# Shaping a nanobody against HrtA

The surface this nanobody covers is made mostly of loops and helices, with greasy side chains set among polar groups and exposed backbone. It belongs to HrtA, a putative hemin import ATP-binding protein from Bacillota.

Target sequence, possibly a single domain: MEICRLVNVKKSYESGEEVTPIEQVSLIINSGDFICIEGPSGIGKSTLLYIIGGLLDATSGDIYIDGKNINTMTDKELTDIRGDKIGFIFQDSNLIQALTIEENLLFVQSMSCKKKDYTQIKYYLTRLGLWERRNYLPSEISGGQRRRAMVACALIKDPLLILADEPTNDLDEHWAKEVLSLLSEAVDNGKSVVLVTHNTHWAEKAHLRFDLSQGVLYRKI

Starting nanobody: QVQLQESGGGLVQAGSSLRLACAATGSFFSKLPMGWYRQAPGKQRGMVAIIKDDGRTLYADSVKGRFTISRDNAKNTVYLQMNSLKPEDTATYYCHAEDITIRAGLVLTTQYWGQGTQVTVSS

Backbone model:
């Protein structure tokens, strides 16, 4: 089942000179896909994820989410569909500083059309070693703990598509493996993952691997 | 864009009171959660008090009953009334505001910090 489709997507920036980190990208993301996009830092990997996630408009091309072209949707329709179907693990923290870790998860869960499920909050916090820290504010925990809380926030709304921007940065090997295990479990349950990383070690876990080079995806496997 | 400026710090004796003020500039002051954080030398920056846009407050356990956070939306100012000060309260106090935006169903945050004001409590 197709979850997301990009058709000839381009992104150009105009800032004194034209820069085109995404020249022409077409990609089909199906249920159960674990996709890794590799390439050097600054090549456009995060730009591509932001376009898929709806945080950045493509200059041209079409994007379909759950079979619907996002260009034909109202802002409310886009917010509802993305809030329900897409989880995003950002490179930089998006945790709400005025909320505890538990409250951050509750807030994200409340943005979904799905009913609250506190059992899932406990599950993810336990798996990510944060249960005993659930009443702490983001400023009261380590950078690695904040990273893992962000992973929990992306997963708690039970998305169909998970976009992960360097999700293992700032993590030791144990927690990097646990984060990747959670993503793999989602894939085994019919979800899709698009992971961007410059770390070849983690890219080897993906079913499909691409290089982003000169604004174009090249399949490696 | 929000800019924050703290005032009201100083050197006082234990048992004294101080009132910190944080003046904010920007069109969104009344809609932002705001708060006070502090950092003593060699310590991590920690939450002292938060006031939300609806007036609800949160306090660190170490200051409950002694400190009161309030806001005056007409003056775009957040206050921290600090009573019964202890040497352990010695720190640089930072004003904080958090802009929370939901875009495409995703949470985005922007953090604003003041430059800090020193509070020193002598025994």
């Amino acid at each position: 089942m197709e979850i997301c489709r990009l058709v000839n997507v381009k992104k150009s920036y105009e800032s004194g000179e034209e820069v085109t980190p995404i020249e022409q990208v077409s990609l089909i993301i199906n249920s159960g896909d674990f996709i890794c996009i590799e390439g050097p830092s600054g090549i456009g990997k995060s730009t591509l994820l932001y376009i898929i996630g709806g945080l950045l408009d493509a200059t041209s091309g079409d994007i379909y989410i759950d079979g619907k072209n996002i260009n034909t949707m109202t802002d409310k329709e886009l917010t509802d569909i993305r809030g329900d179907k897409i989880g995003f693990i950002f490179q930089d923290s998006n945790l709400i500083q005025a909320l505890t870790i538990e409250e951050n998860l509750l807030f994200v869960q409340s943005m979904s059309c799905k009913k609250k499920d506190y059992t899932q909050i406990k599950y993810y916090l336990t798996r990510l070693g944060l249960w005993e820290r659930r009443n702490y504010l983001p400023s009261e925990i380590s950078g690695g703990q904040r990273r893992r809380a962000m992973v929990a926030c992306a997963l708690i709304k039970d998305p169909l598509l998970i976009l992960a921007d360097e999700p293992t940065n700032d993590l030791d090997e144990h927690w990097a493996k646990e984060v990747l295990s959670l993503l793999s479990e989602a894939v085994d349950n019919g979800k899709s993952v698009v992971l961007v990383t410059h770390n070849t070690h983690w890219a080897e876990k993906a079913h499909l691997r691409f290089d982003l080079s000169q604004g174009v995806l090249y399949r490696k496997i | 864009q929000v800019q924050l400026q703290e005032s009201g710090g100083g050197l006082v004796q234990a048992g004294s009171s101080l009132r910190l003020a944080c003046a904010a500039t920007g069109s969104f002051f009344s809609k932002l959660p705001m708060g006070w954080y502090r950092q003593a030398p060699g310590k991590q920056r920690g939450m002292v008090a938060i006031i939300k846009d609806d007036g609800r407050t949160l306090y660190a356990d170490s200051v409950k009953g002694r400190f009161t956070i309030s806001r005056d939306n007409a003056k775009n100012t957040v206050y921290l009334q600090m009573n019964s000060l202890k040497p352990e309260d010695t720190a640089t106090y930072y004003c904080h505001a958090e802009d929370i935006t939901i875009r495409a169903g995703l949470v985005l945050t922007t953090q604003y910090w003041g430059q800090g004001t020193q509070v020193t409590v002598s025994s």

Numbering runs sequentially along each chain, without an antibody scheme. Every structure, and every gain, loss or tie described here, is a computational estimate rather than a measurement. Each trial alters the working design, the best one so far.

## Trial 1

What does G105P/L106D do in the binder's CDR3 loop?

The variant scores far below the starting design and has no reliable pose. Originally, Gly105 hydrogen-bonds through its backbone to target Lys157, and Leu106 lies against target Leu55, Phe88 and Phe90. Proline may distort the loop, or aspartate's charge may clash with those greasy neighbors. Both are dropped.

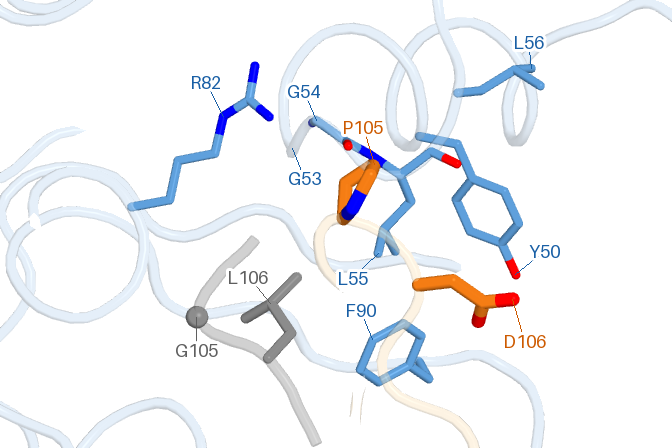
G105P/L106D laid onto the earlier pose near target Leu55 and Phe90, with old side chains gray, new ones orange and target residues blue. Dashes in these pictures mark polar contacts in a single prediction; the text counts only contacts that most of the models share.

## Trial 2

How does I50S, in CDR2, affect the nanobody?

By the model, it becomes far less likely to bind. Ile50 rests against target Ala98, whereas the serine variant cannot be placed with confidence. A small polar group probably fails to supply the nonpolar bulk needed here, so isoleucine stays.

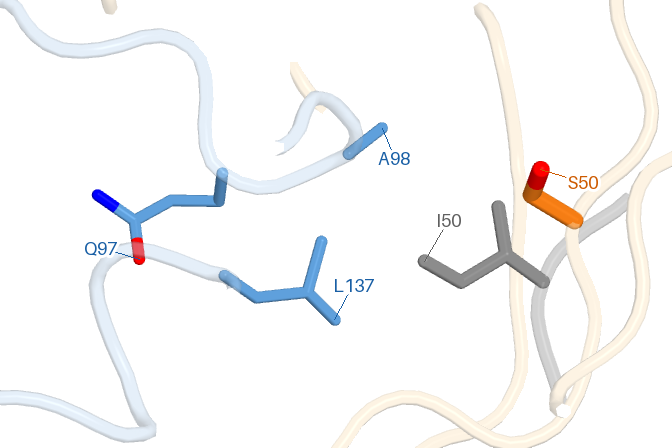
I50S beside target Gln97, Ala98 and Leu137.

## Trial 3

What follows from A104V/G105S/T109S in CDR3?

The trio is predicted to diminish binding sharply and is discarded. Ala104 touches target Gly54 and Arg82, Gly105 bonds to target Lys157, and Thr109 meets target Ile96. Without a dependable new pose, no single change can be blamed.

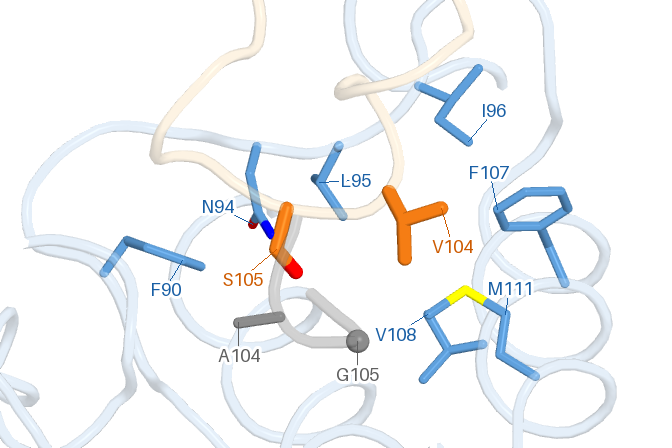
A104V and G105S laid onto the earlier pose, with target Phe90, Ile96 and Phe107.

## Trial 4

How does L58Y/E98D/I102T fare, spanning CDR2 and CDR3?

It scores far below the working design, its placement uncertain. Leu58 only grazes the target, but Glu98 hydrogen-bonds to the backbone of target Gln97 and Ala98, and Ile102 contacts target Phe107 and Met111. Aspartate may fall short of that backbone, or threonine may be too polar. None is kept.

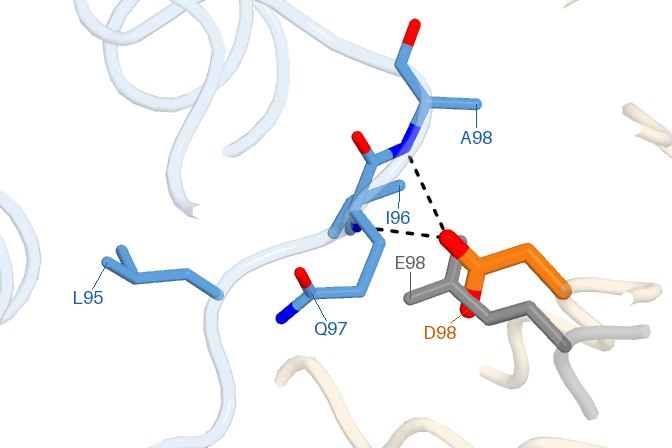
E98D beside target Ile96, Gln97 and Ala98.

## Trial 5

What happens with L106I in CDR3?

It is predicted to boost binding, and joins the working design. Isoleucine meets the same target residues as leucine: Leu55, Phe88 and Phe90. Branching nearer the backbone might subtly alter the fit, but the contacts do not explain the gain.

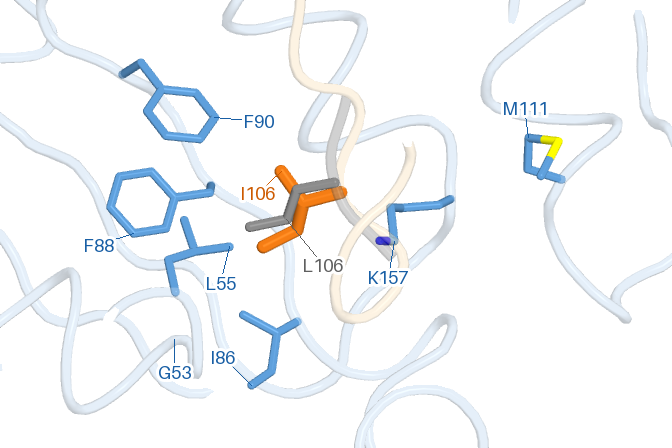
L106I among target Leu55, Phe88 and Phe90.

## Trial 6

What comes of pairing CDR2 and CDR3 changes in R56G/A104L?

The pair scores about level with the working design and is not adopted. Binder position 56 makes no lasting contact with either residue. Ala104 touches target Arg82, while Leu104 instead reaches target Gly54, Leu78 and Thr79. The effects could be small or could cancel.

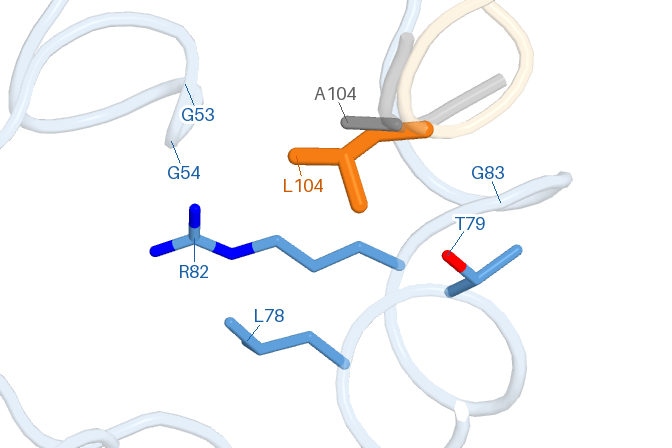
A104L near target Gly54, Leu78, Thr79 and Arg82.

## Trial 7

How does the model judge P33H/L58R, in CDR1 and CDR2?

This nanobody is more likely to bind, and becomes the working design. His33 keeps proline's contact with target Ala98. Where Leu58 merely brushed the surface, Arg58 lies along target Leu137, hydrogen-bonds to the backbone of target Asn135 and forms a salt bridge with target Glu140. Binder Lys52 also gains contact with target Leu99. Arginine's reach and charge plausibly help, though histidine may contribute too.

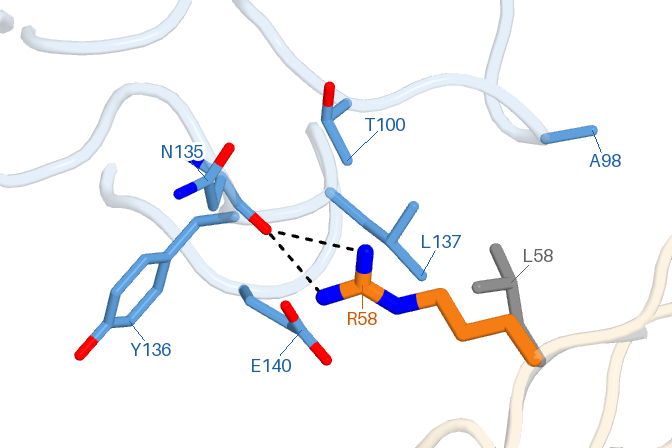
L58R with target Asn135, Leu137 and Glu140.

## Trial 8

What is the effect of I100Q in CDR3?

The variant is predicted to bind worse and is set aside. Ile100 sits against target Ile96; glutamine gives that up and meets target Phe107 instead. A longer, flexible, polar side chain seems a poorer match for this greasy spot.

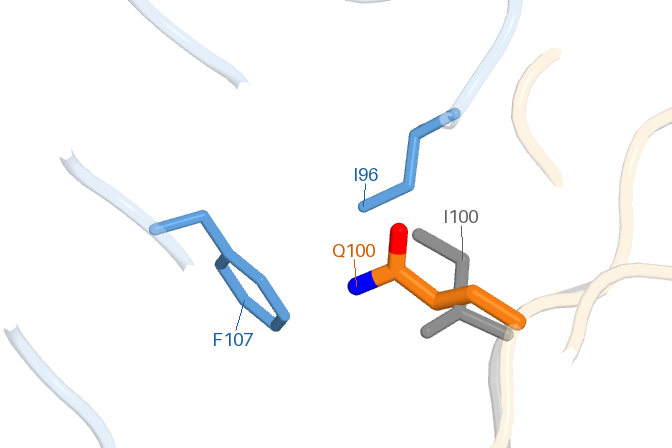
I100Q beside target Ile96 and Phe107.

## Trial 9

Where does G105Q leave the design?

It scores below the working design, so glycine remains. Gly105 only skims target Thr79, Gly83, Met111 and Lys157. Glutamine presses against target Gly83, while binder Ile106 loses target Phe88, suggesting that the added bulk shifts the loop.

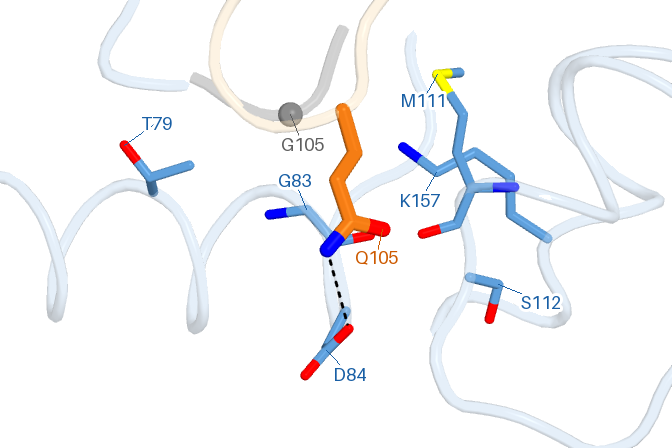
G105Q near target Thr79, Gly83, Met111 and Lys157.

## Trial 10

What does I106L/T110S do within CDR3?

Predicted binding is essentially unchanged, and the working design stands. Leu106 retains target Leu55, Phe88 and Phe90, and neither threonine nor serine at binder position 110 steadily touches the target. Isoleucine's earlier advantage may depend on context or be masked by the second change.

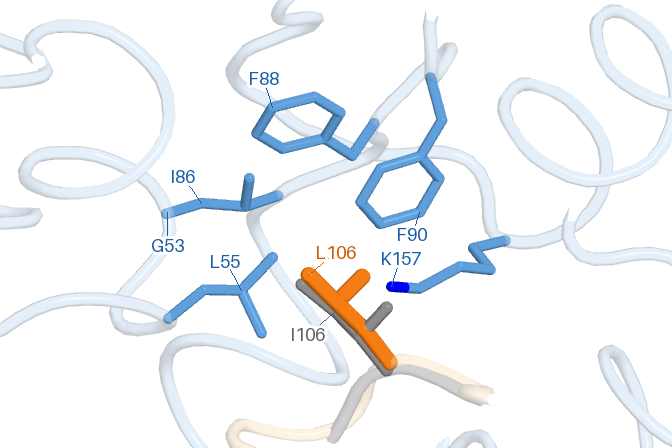
I106L among target Leu55, Phe88 and Phe90.

## Trial 11

How does A104L perform alone?

It scores above the working design and is carried forward. Leucine keeps alanine's contact with target Arg82 and adds target Gly54, Leu78 and Thr79, probably filling space that alanine leaves open. Trial 6 included R56G and preceded P33H/L58R, and either difference could account for its tie.

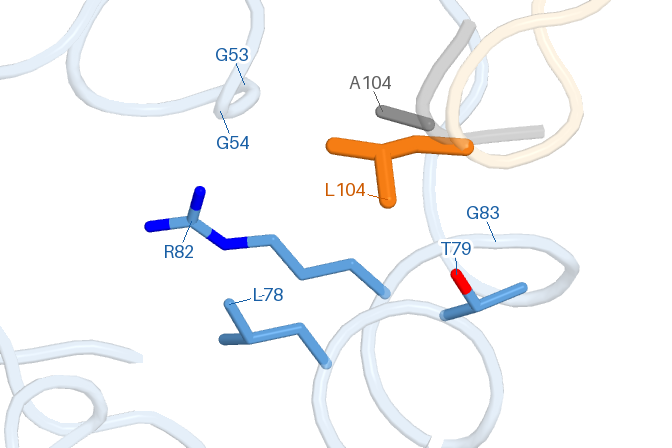
A104L with target Gly54, Leu78, Thr79 and Arg82.

## Trial 12

What results from E98Y/T109P in CDR3?

The model finds this variant far less likely to bind, and gives it no trustworthy pose. Tyrosine cannot readily copy Glu98's hydrogen bonds to the backbone of target Gln97 and Ala98. Proline may also bend the loop where Thr109 meets target Ile96. Neither is retained.

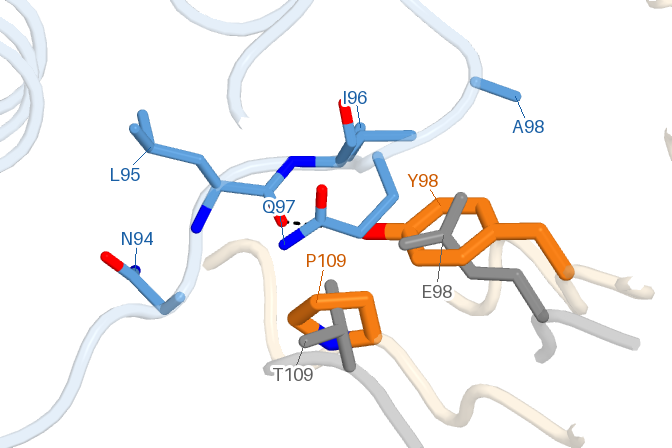
E98Y/T109P near target Ile96, Gln97 and Ala98.

## Trial 13

What happens when the change is I100M?

Predicted binding is greatly diminished, and isoleucine stays. Methionine keeps target Ile96 and adds target Phe107, but binder Arg103 loses its hydrogen bond and packing with target Leu55, and binder Leu104 loses target Gly54. As with glutamine, a longer side chain may unsettle the loop.

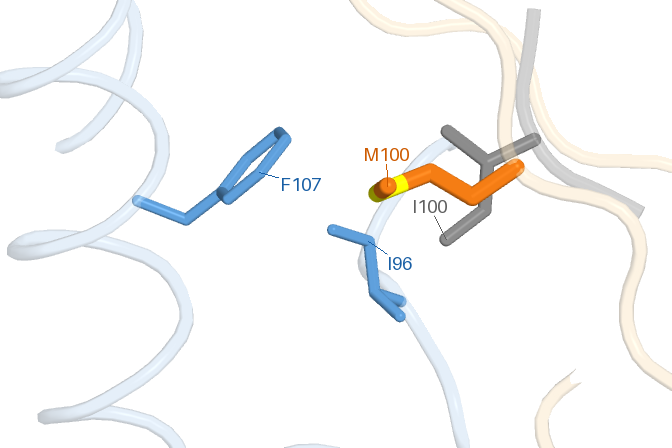
I100M beside target Ile96 and Phe107.

## Trial 14

How does L104A/V107I compare with the working design?

It is predicted to bind worse and is rejected. Ala104 keeps target Arg82 and gains a backbone hydrogen bond with target Gly83, but surrenders target Gly54, Leu78 and Thr79. Ile107 preserves valine's backbone bond to target Asn94 and its contacts with target Ile96, Phe107 and Met111, while binder Leu108 loses target Phe90. The decline agrees with trial 11, though V107I may share responsibility.

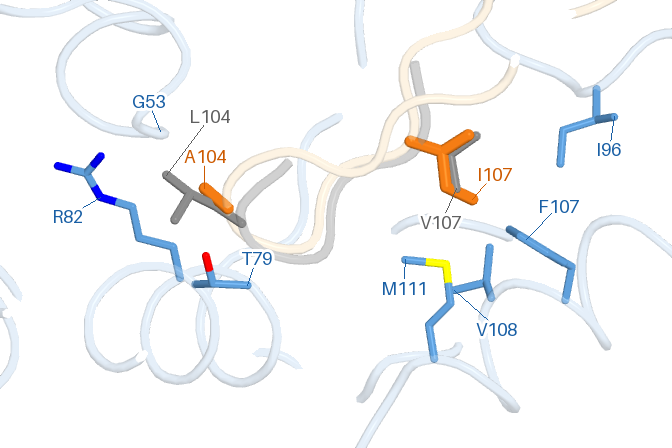
L104A/V107I with target Thr79, Arg82, Ile96, Phe107 and Met111.

## Trial 15

What is the result of K52L/I100V/L108F, across CDR2 and CDR3?

The combination is predicted to bind better and becomes the working design. Leu52 keeps target Leu99 and adds target Ala98, giving up lysine's salt bridge with target Glu103. Binder Arg58 takes over that partner and bonds to the backbone of target Ala98, leaving target Asn135 and Glu140.

Val100 adds target Phe107 to its Ile96 contact, Phe108 adds target Leu55 to its Phe90 contact, and binder Gln111 reaches target Gln97. Broader nonpolar packing may explain the gain, but no change is isolated.

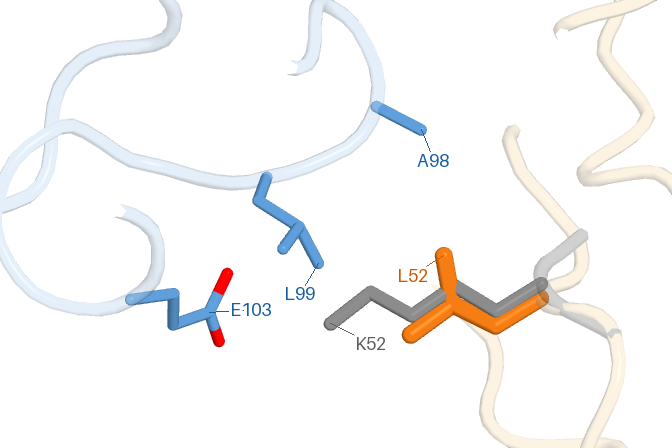
K52L near target Ala98, Leu99 and Glu103.

## Trial 16

What does I106N do?

It scores about the same as the working design, which keeps isoleucine. Asparagine holds target Phe90 but loses target Leu55 and Phe88. The contacts do not explain the tie, although binder Phe108 now also covers target Leu55 and might compensate.

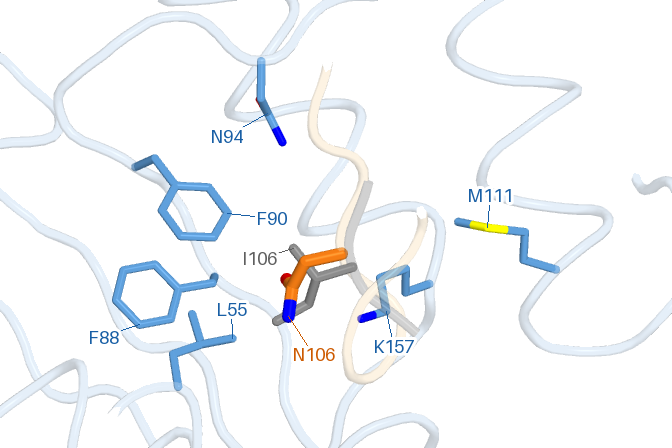
I106N near target Leu55, Phe88 and Phe90.

## What this target wants

The best design comes from trial 15 and carries P33H/K52L/L58R/I100V/A104L/L106I/L108F. It scores far above the start, with a confidently predicted interface.

Final nanobody: QVQLQESGGGLVQAGSSLRLACAATGSFFSKLHMGWYRQAPGKQRGMVAIILDDGRTRYADSVKGRFTISRDNAKNTVYLQMNSLKPEDTATYYCHAEDVTIRLGIVFTTQYWGQGTQVTVSS

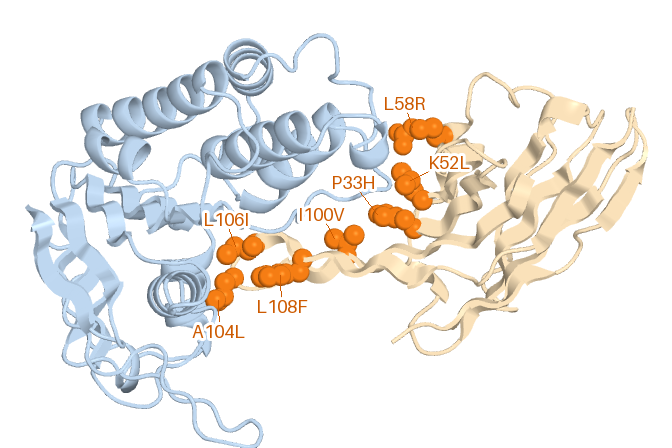
The final complex, with target pale blue, binder pale orange and side chains that differ from the start as orange spheres.

The predictions favor a largely nonpolar CDR3. Binder Val100, Ile102 and Val107 cover the patch formed by target Ile96, Phe107 and Met111, while binder Ile106 and Phe108 cover target Leu55 and Phe90. Position 100 appears to suit a short, branched side chain, position 104 leucine over alanine, and position 105 glycine. Position 106 is more forgiving, accepting neutral asparagine in the final background.

Around target Ala98, the favored design has isoleucine at binder position 50, with His33 and Leu52 nearby. Its polar anchors include binder Arg58, paired with a target glutamate, and binder Glu98 and Arg103, which bond to target backbone.

The predictions argue against serine at binder position 50, glutamine or methionine at 100, and glutamine at 105. Replacing Glu98 or putting proline into CDR3 also looks risky, though each was tried only alongside other changes.